A helical minibinder for a Pseudomonas type III secretion protein

An arginine, flanked by two more about a helical turn away on either side, is the most distinctive residue of this site. The target is a Pseudomonas type III secretion protein, or possibly one domain of it, and the binder is a 63-residue minibinder with two helices.

Target sequence: MSPPEMFLCEIQALQQLRQHRADRAARQLQRAYMAQRVLSGRIQQARERVEQVRGLETRQCNELLNRHRGQVLSPQALTSWDEDERKLSAQTTQQKVHLQELFDQQARENEQLEQARLQSSICSRQVEKLRELSALLAQEEE

Starting binder: MSDPEKISETAEKIFSLIESVIEDIEELLEENDDDEESELLSKELEILKKISELFIEWIESKS

Folding the sequences together gives this model.
Amino acid sequence: MSPPEMFLCEIQALQQLRQHRADRAARQLQRAYMAQRVLSGRIQQARERVEQVRGLETRQCNELLNRHRGQVLSPQALTSWDEDERKLSAQTTQQKVHLQELFDQQARENEQLEQARLQSSICSRQVEKLRELSALLAQEEE
Amino acid sequence: MSDPEKISETAEKIFSLIESVIEDIEELLEENDDDEESELLSKELEILKKISELFIEWIESKS
């Protein structure tokens, strides 16, 4: 049995193991990339919602002011007006908190994407090294 | 038949590639937390060491 034939079974076993890792890494990279793209769209929608709710708050606070302008207000009416404005402000704050949570998620997903890119690159390089090794070993059989 | 100088150069490339792949796997093992991945990497390392041993034996018998 020639030396190259001694290597073939071992090389084929190694190539199958490395190819399985490379395929898994590529699927993980694709999933991470898709997740990042979806999250970017959600962030844009959340930014628009914050601006929409901010505009609503401003408009409704002005309506409350105009409703009470020039009137003698009881302590109960003043308390009710303050509570109404606090409720409107809370709605804007809730949207800003949601946007911040999406930014925090984006930072985590960007790190996951970078790790998936690194793993995929490492696996692909190792598959290439094995193909080159196999070619050089086949050349030695001559 | 290969040129004698090309055979020596090719043997050096083979040893260099084997060492490079071994170093890549050892680095992955040091940083890896997944037991299933560690077992797979250890199996690959065993295969590479066997390939290296077989190649050395072949070179020595060729001399």

All structures and binding outcomes here are computed, and none is measured. Each step makes substitutions in the template, meaning the best design so far, and is compared with it. The first template is the starting binder, which the models cannot place on the target with confidence.

Step 1. L17→A with E37→L, versus the template: weaker predicted binding. The first substitution shrinks a nonpolar side chain in helix 1, and the second removes a negative charge from helix 2. Neither design docks reliably, so contacts cannot explain the loss or divide it between the two. Both are discarded.

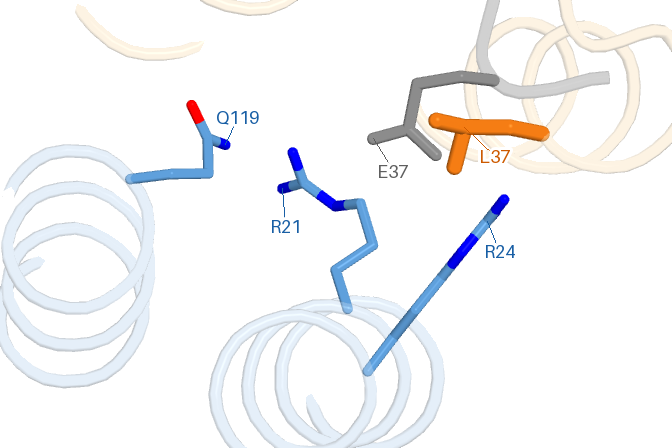
Binder E37→L beside target R21, R24 and Q119, with the old side chain gray, the new one orange and target residues blue. Only one of the repeated predictions is pictured each time, with dashes for its possible hydrogen bonds; the description keeps to bonds found in a majority of the models.

Step 2. Introduced into the template, T10→S and D24→E produce a predicted gain in binding. The binder now has a credible placement, in which two helix 1 residues make polar contacts: S10 hydrogen-bonds to target E140, and E24 forms a salt bridge with target K129. Glutamate reaches farther than aspartate and suits a helix better, but this step cannot separate the two substitutions. Both are carried forward.

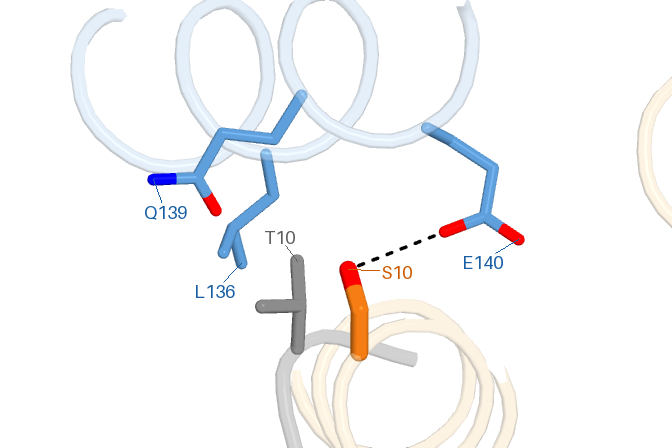
Binder T10→S with target L136, Q139 and E140.

Step 3. With K43→M introduced, the modelled affinity rises. Both side chains lie against target L17 from helix 2, so the partner is unchanged. Methionine probably offers that leucine a better nonpolar surface, while removing a positive charge near the target's arginines. M43 joins the template.

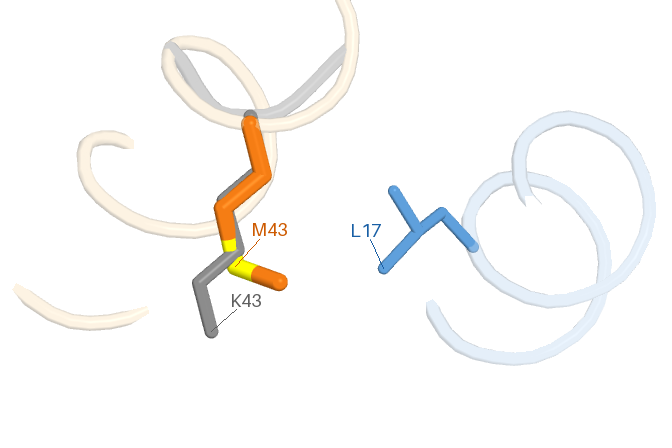
Binder K43→M with target L17.

Step 4. What I47→T with I51→V does to predicted binding is reduce it sharply. In the template's helix 2, I47 rests on target E10, A13 and L14, and I51 on target E10 and I11. The variant has no dependable docking position. Both replacements are smaller and threonine is polar, so this largely nonpolar patch is probably left poorly covered, though either substitution could be responsible. The isoleucines stay.

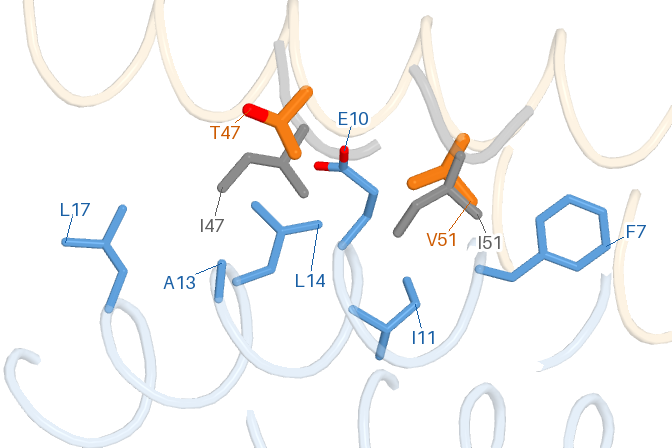
Binder I47→T and I51→V with target F7, E10, I11, A13, L14 and L17.

Step 5. The S10→T variant is expected to bind on par with the template. Serine's hydrogen bond to target E140 gives way to threonine packing against the same residue. Because this undoes half of step 2 at no clear cost, D24→E is the likelier source of that gain. The template keeps S10.

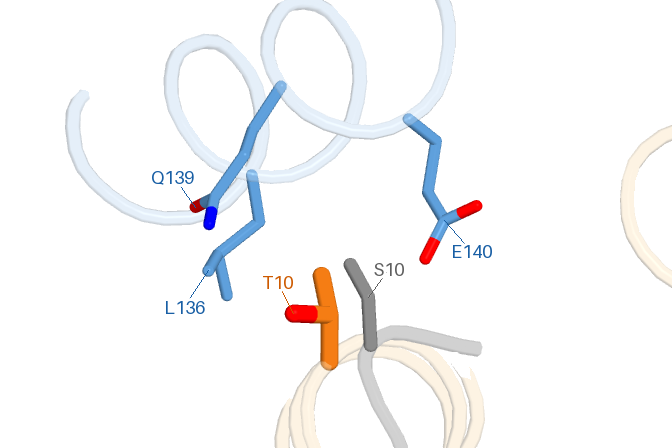
Binder S10→T with target L136, Q139 and E140.

Step 6. E37→D in the binder is expected to lower affinity greatly. E37 lies along target R21, forms salt bridges with target R21 and R24, and hydrogen-bonds to target Q119. Aspartate keeps both salt bridges but loses the packing and the hydrogen bond. In this template, then, charge alone seems insufficient, and E37 is retained.

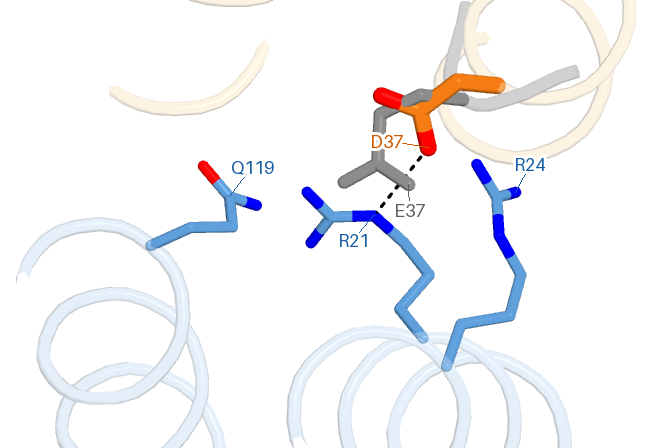
Binder E37→D with target R21, R24 and Q119.

Step 7. E36→D versus the template: much weaker predicted binding. E36, early in helix 2, both presses against target R24 and pairs with its charge. With aspartate, the models no longer settle on a placement. The shorter side chain may reach the arginine poorly or weaken the helix, and the substitution is dropped.

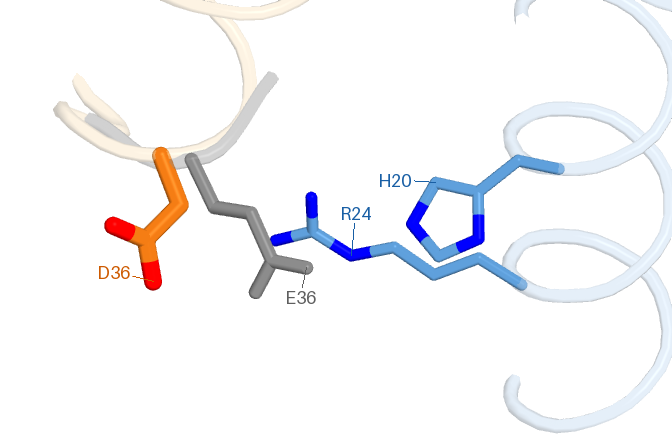
Binder E36→D with target H20 and R24.

Step 8. Placed in the template, L28→D produces a loss in predicted binding. L28, late in helix 1, sits against target I122, whereas aspartate hydrogen-bonds to target Q126 instead. The new bond apparently does not repay the lost nonpolar contact, perhaps because a charged group is costly to strip of water. L28 stays.

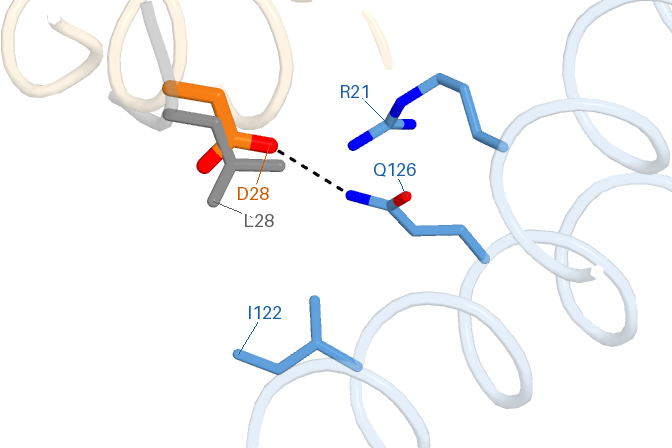
Binder L28→D with target R21, I122 and Q126.

Step 9. With L41→V introduced, the computed affinity falls steeply. L41 in helix 2 leans on target R21, whose long side chain offers packing surface as well as charge. The valine variant cannot be docked with confidence. Valine is shorter and less at home in a helix, and either property could explain the fall. L41 is kept.

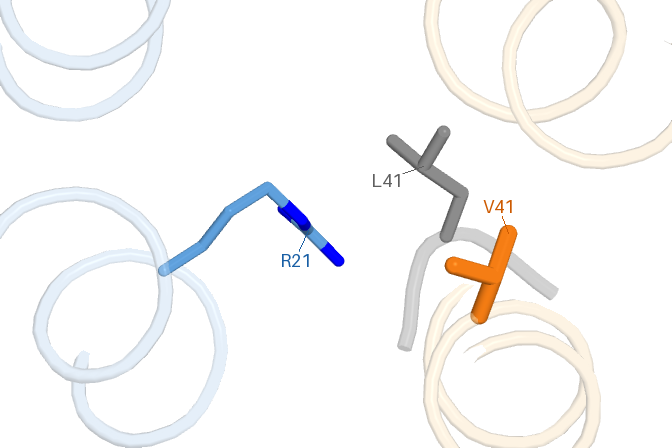
Binder L41→V with target R21.

Step 10. The predicted effect of V21→Q is to improve binding greatly. Valine, in the middle of helix 1, simply packs against target K129. Glutamine preserves that contact and adds hydrogen bonds to target R18 and to the backbone of target K129. Its amide thus links two segments far apart in the target's sequence, which plausibly steadies the complex. Elsewhere, binder K13 gains packing on target L136 and binder E44 on target R18, while binder S20 loses a hydrogen bond to target K129. Q21 enters the template.

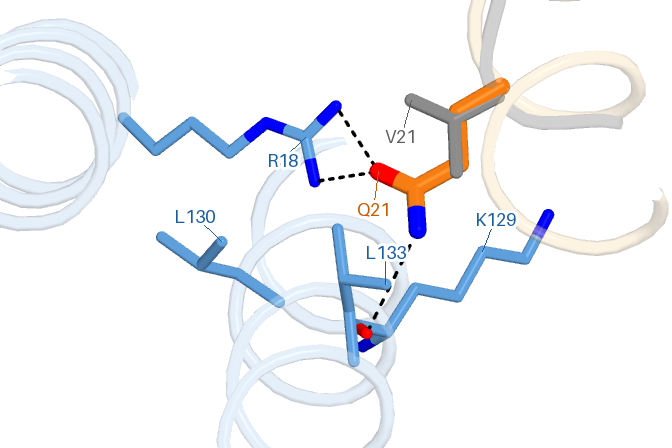
Binder V21→Q with target R18, K129, L130 and L133.

Step 11. The variant with I25→T and I59→L is expected to bind about as well as the template. Position 25 only grazes target R18 and Q126 with either side chain, and position 59 makes no consistent contact. Packing of binder E24 on target Q126 and of binder E44 on target R18 is lost, at little apparent cost. Neither substitution is adopted.

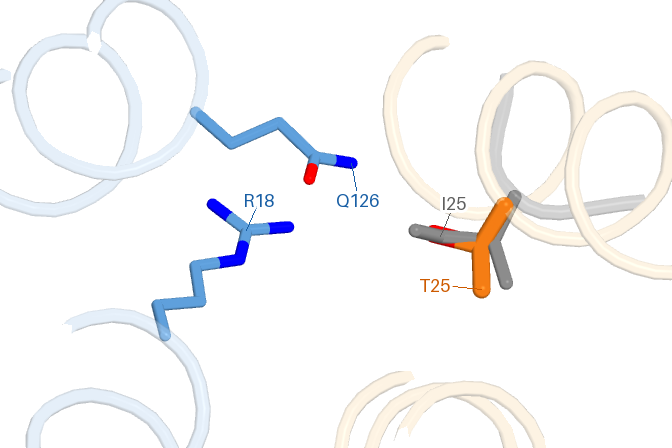
Binder I25→T with target R18 and Q126.

Step 12. S10→T, now in the template carrying Q21, is expected to leave affinity intact. Threonine gives up the hydrogen bond to target E140 for one to target Q139, and nestles against target L136, Q139 and E140. Binder W58 also picks up target E141. As in step 5, either small hydroxyl side chain seems to serve, and S10 remains.

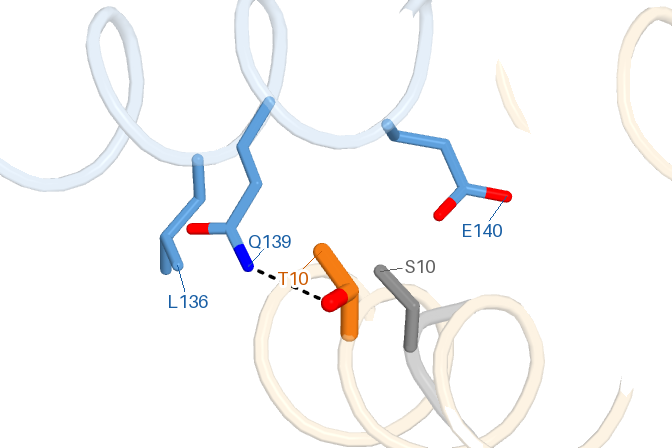
Binder S10→T with target L136, Q139 and E140.

Step 13. I14→T versus the template: equivalent predicted binding. From helix 1, isoleucine covers target L136, L137 and E140, while threonine reaches only target L136. New contacts may compensate: the backbone of binder A11 hydrogen-bonds to target E140, binder F55 packs against that same residue, and binder E24 forms a salt bridge with target R125. The template keeps I14.

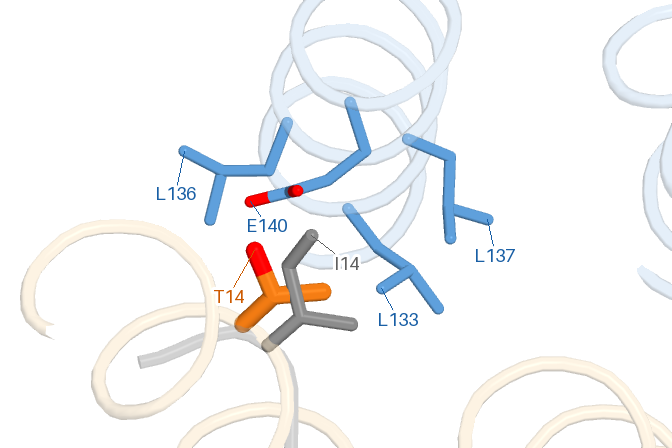
Binder I14→T with target L133, L136, L137 and E140.

Step 14. Introduced into the current template, E37→D produces no net change in predicted binding. Aspartate holds the salt bridge to target R21 and the hydrogen bond to target Q119, but loses the packing on target R21 and the bridge to target R24. Binder E24 also stops packing on target Q126. The contrast with step 6 may reflect the surviving hydrogen bond, or extra support from binder Q21. Either way, a substitution's effect can depend on its background. E37 stays.

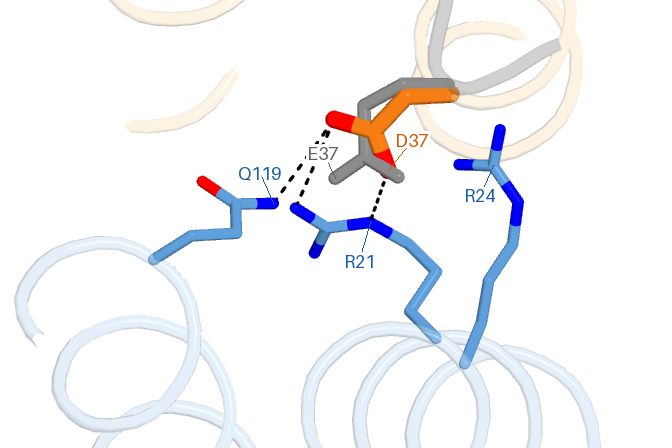
Binder E37→D with target R21, R24 and Q119.

Step 15. With K50→I introduced, the modelled affinity holds steady. Both side chains lie against target E10 from helix 2. The lysine makes no salt bridge there, so its hydrocarbon stem is probably the useful part, and isoleucine can stand in for it. K50 is retained.

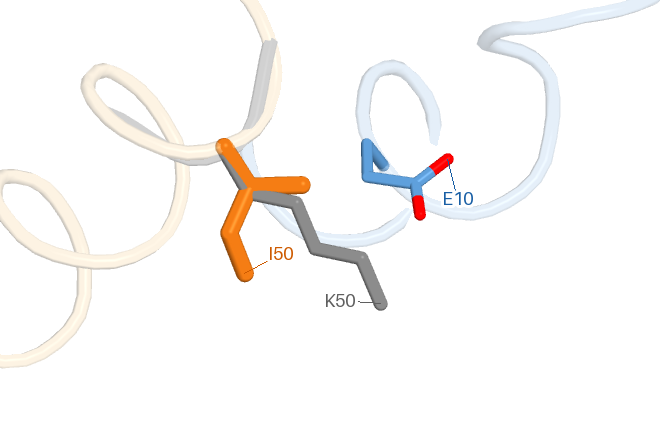
Binder K50→I with target E10.

Step 16. What W58→Y does to predicted binding is essentially nothing. Tryptophan, near the end of helix 2, contacts target M6 and E140. Tyrosine keeps the contact with target M6, adds target P3, and hydrogen-bonds to the backbone of target E140. The two aromatic rings appear to offer comparable fits, and W58 stays.

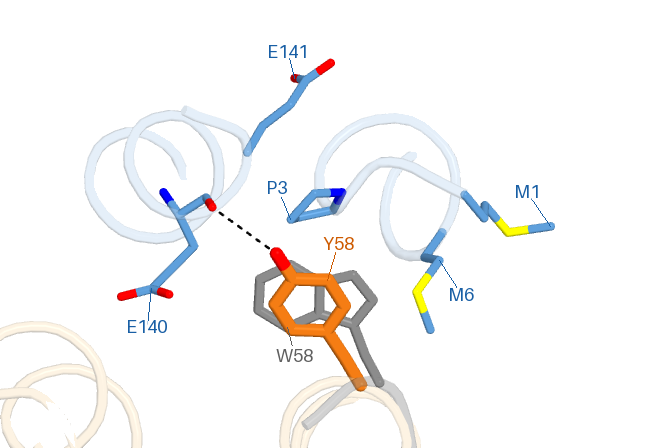
Binder W58→Y with target M1, P3, M6, E140 and E141.

The best design overall is the template from step 10, carrying T10→S, D24→E, K43→M and V21→Q. It has a confidently modelled interface and is predicted to bind far better than the starting binder.

Final binder: MSDPEKISESAEKIFSLIESQIEEIEELLEENDDDEESELLSMELEILKKISELFIEWIESKS

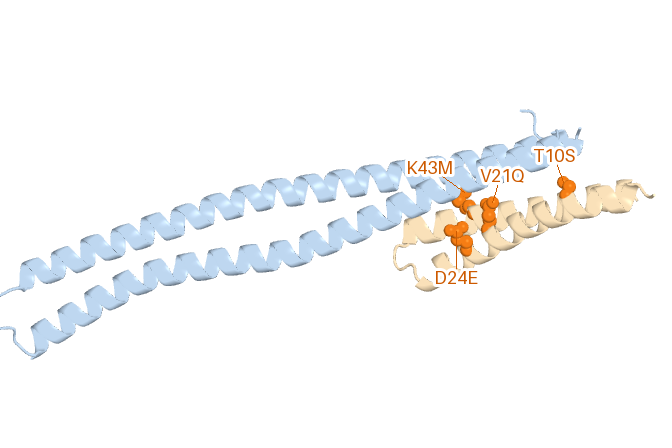
The whole final complex, with the target pale blue, the binder pale orange and side chains that differ from the start as orange spheres.

Along the target's first helix, the predictions favor a nonpolar strip on binder helix 2: methionine at 43 against target L17, and full-sized side chains such as I47 and I51 over target F7, E10, A13 and L14. Binder L48, L54 and F55 extend this surface, though they are untested. Around target R21 and R24, the predictions favor acids with reach, binder E36 and E37, together with L41 for packing. Binder D34 and E44 add further salt bridges to the arginine cluster.

On binder helix 1, they favor glutamine at 21 to link target R18 with the backbone of target K129, probably glutamate at 24 for the charge of that lysine, and leucine at 28 against target I122. Binder L17 and I18 cover target L133. Positions 10, 14, 25, 50, 58 and 59 tolerate the alternatives tried, without predicted gain.

The predictions argue against shortening binder E36 or L41, shrinking I47 and I51 together, or placing an acid at 28. Aspartate at 37 is tolerated only in the template carrying Q21, so glutamate is the safer choice.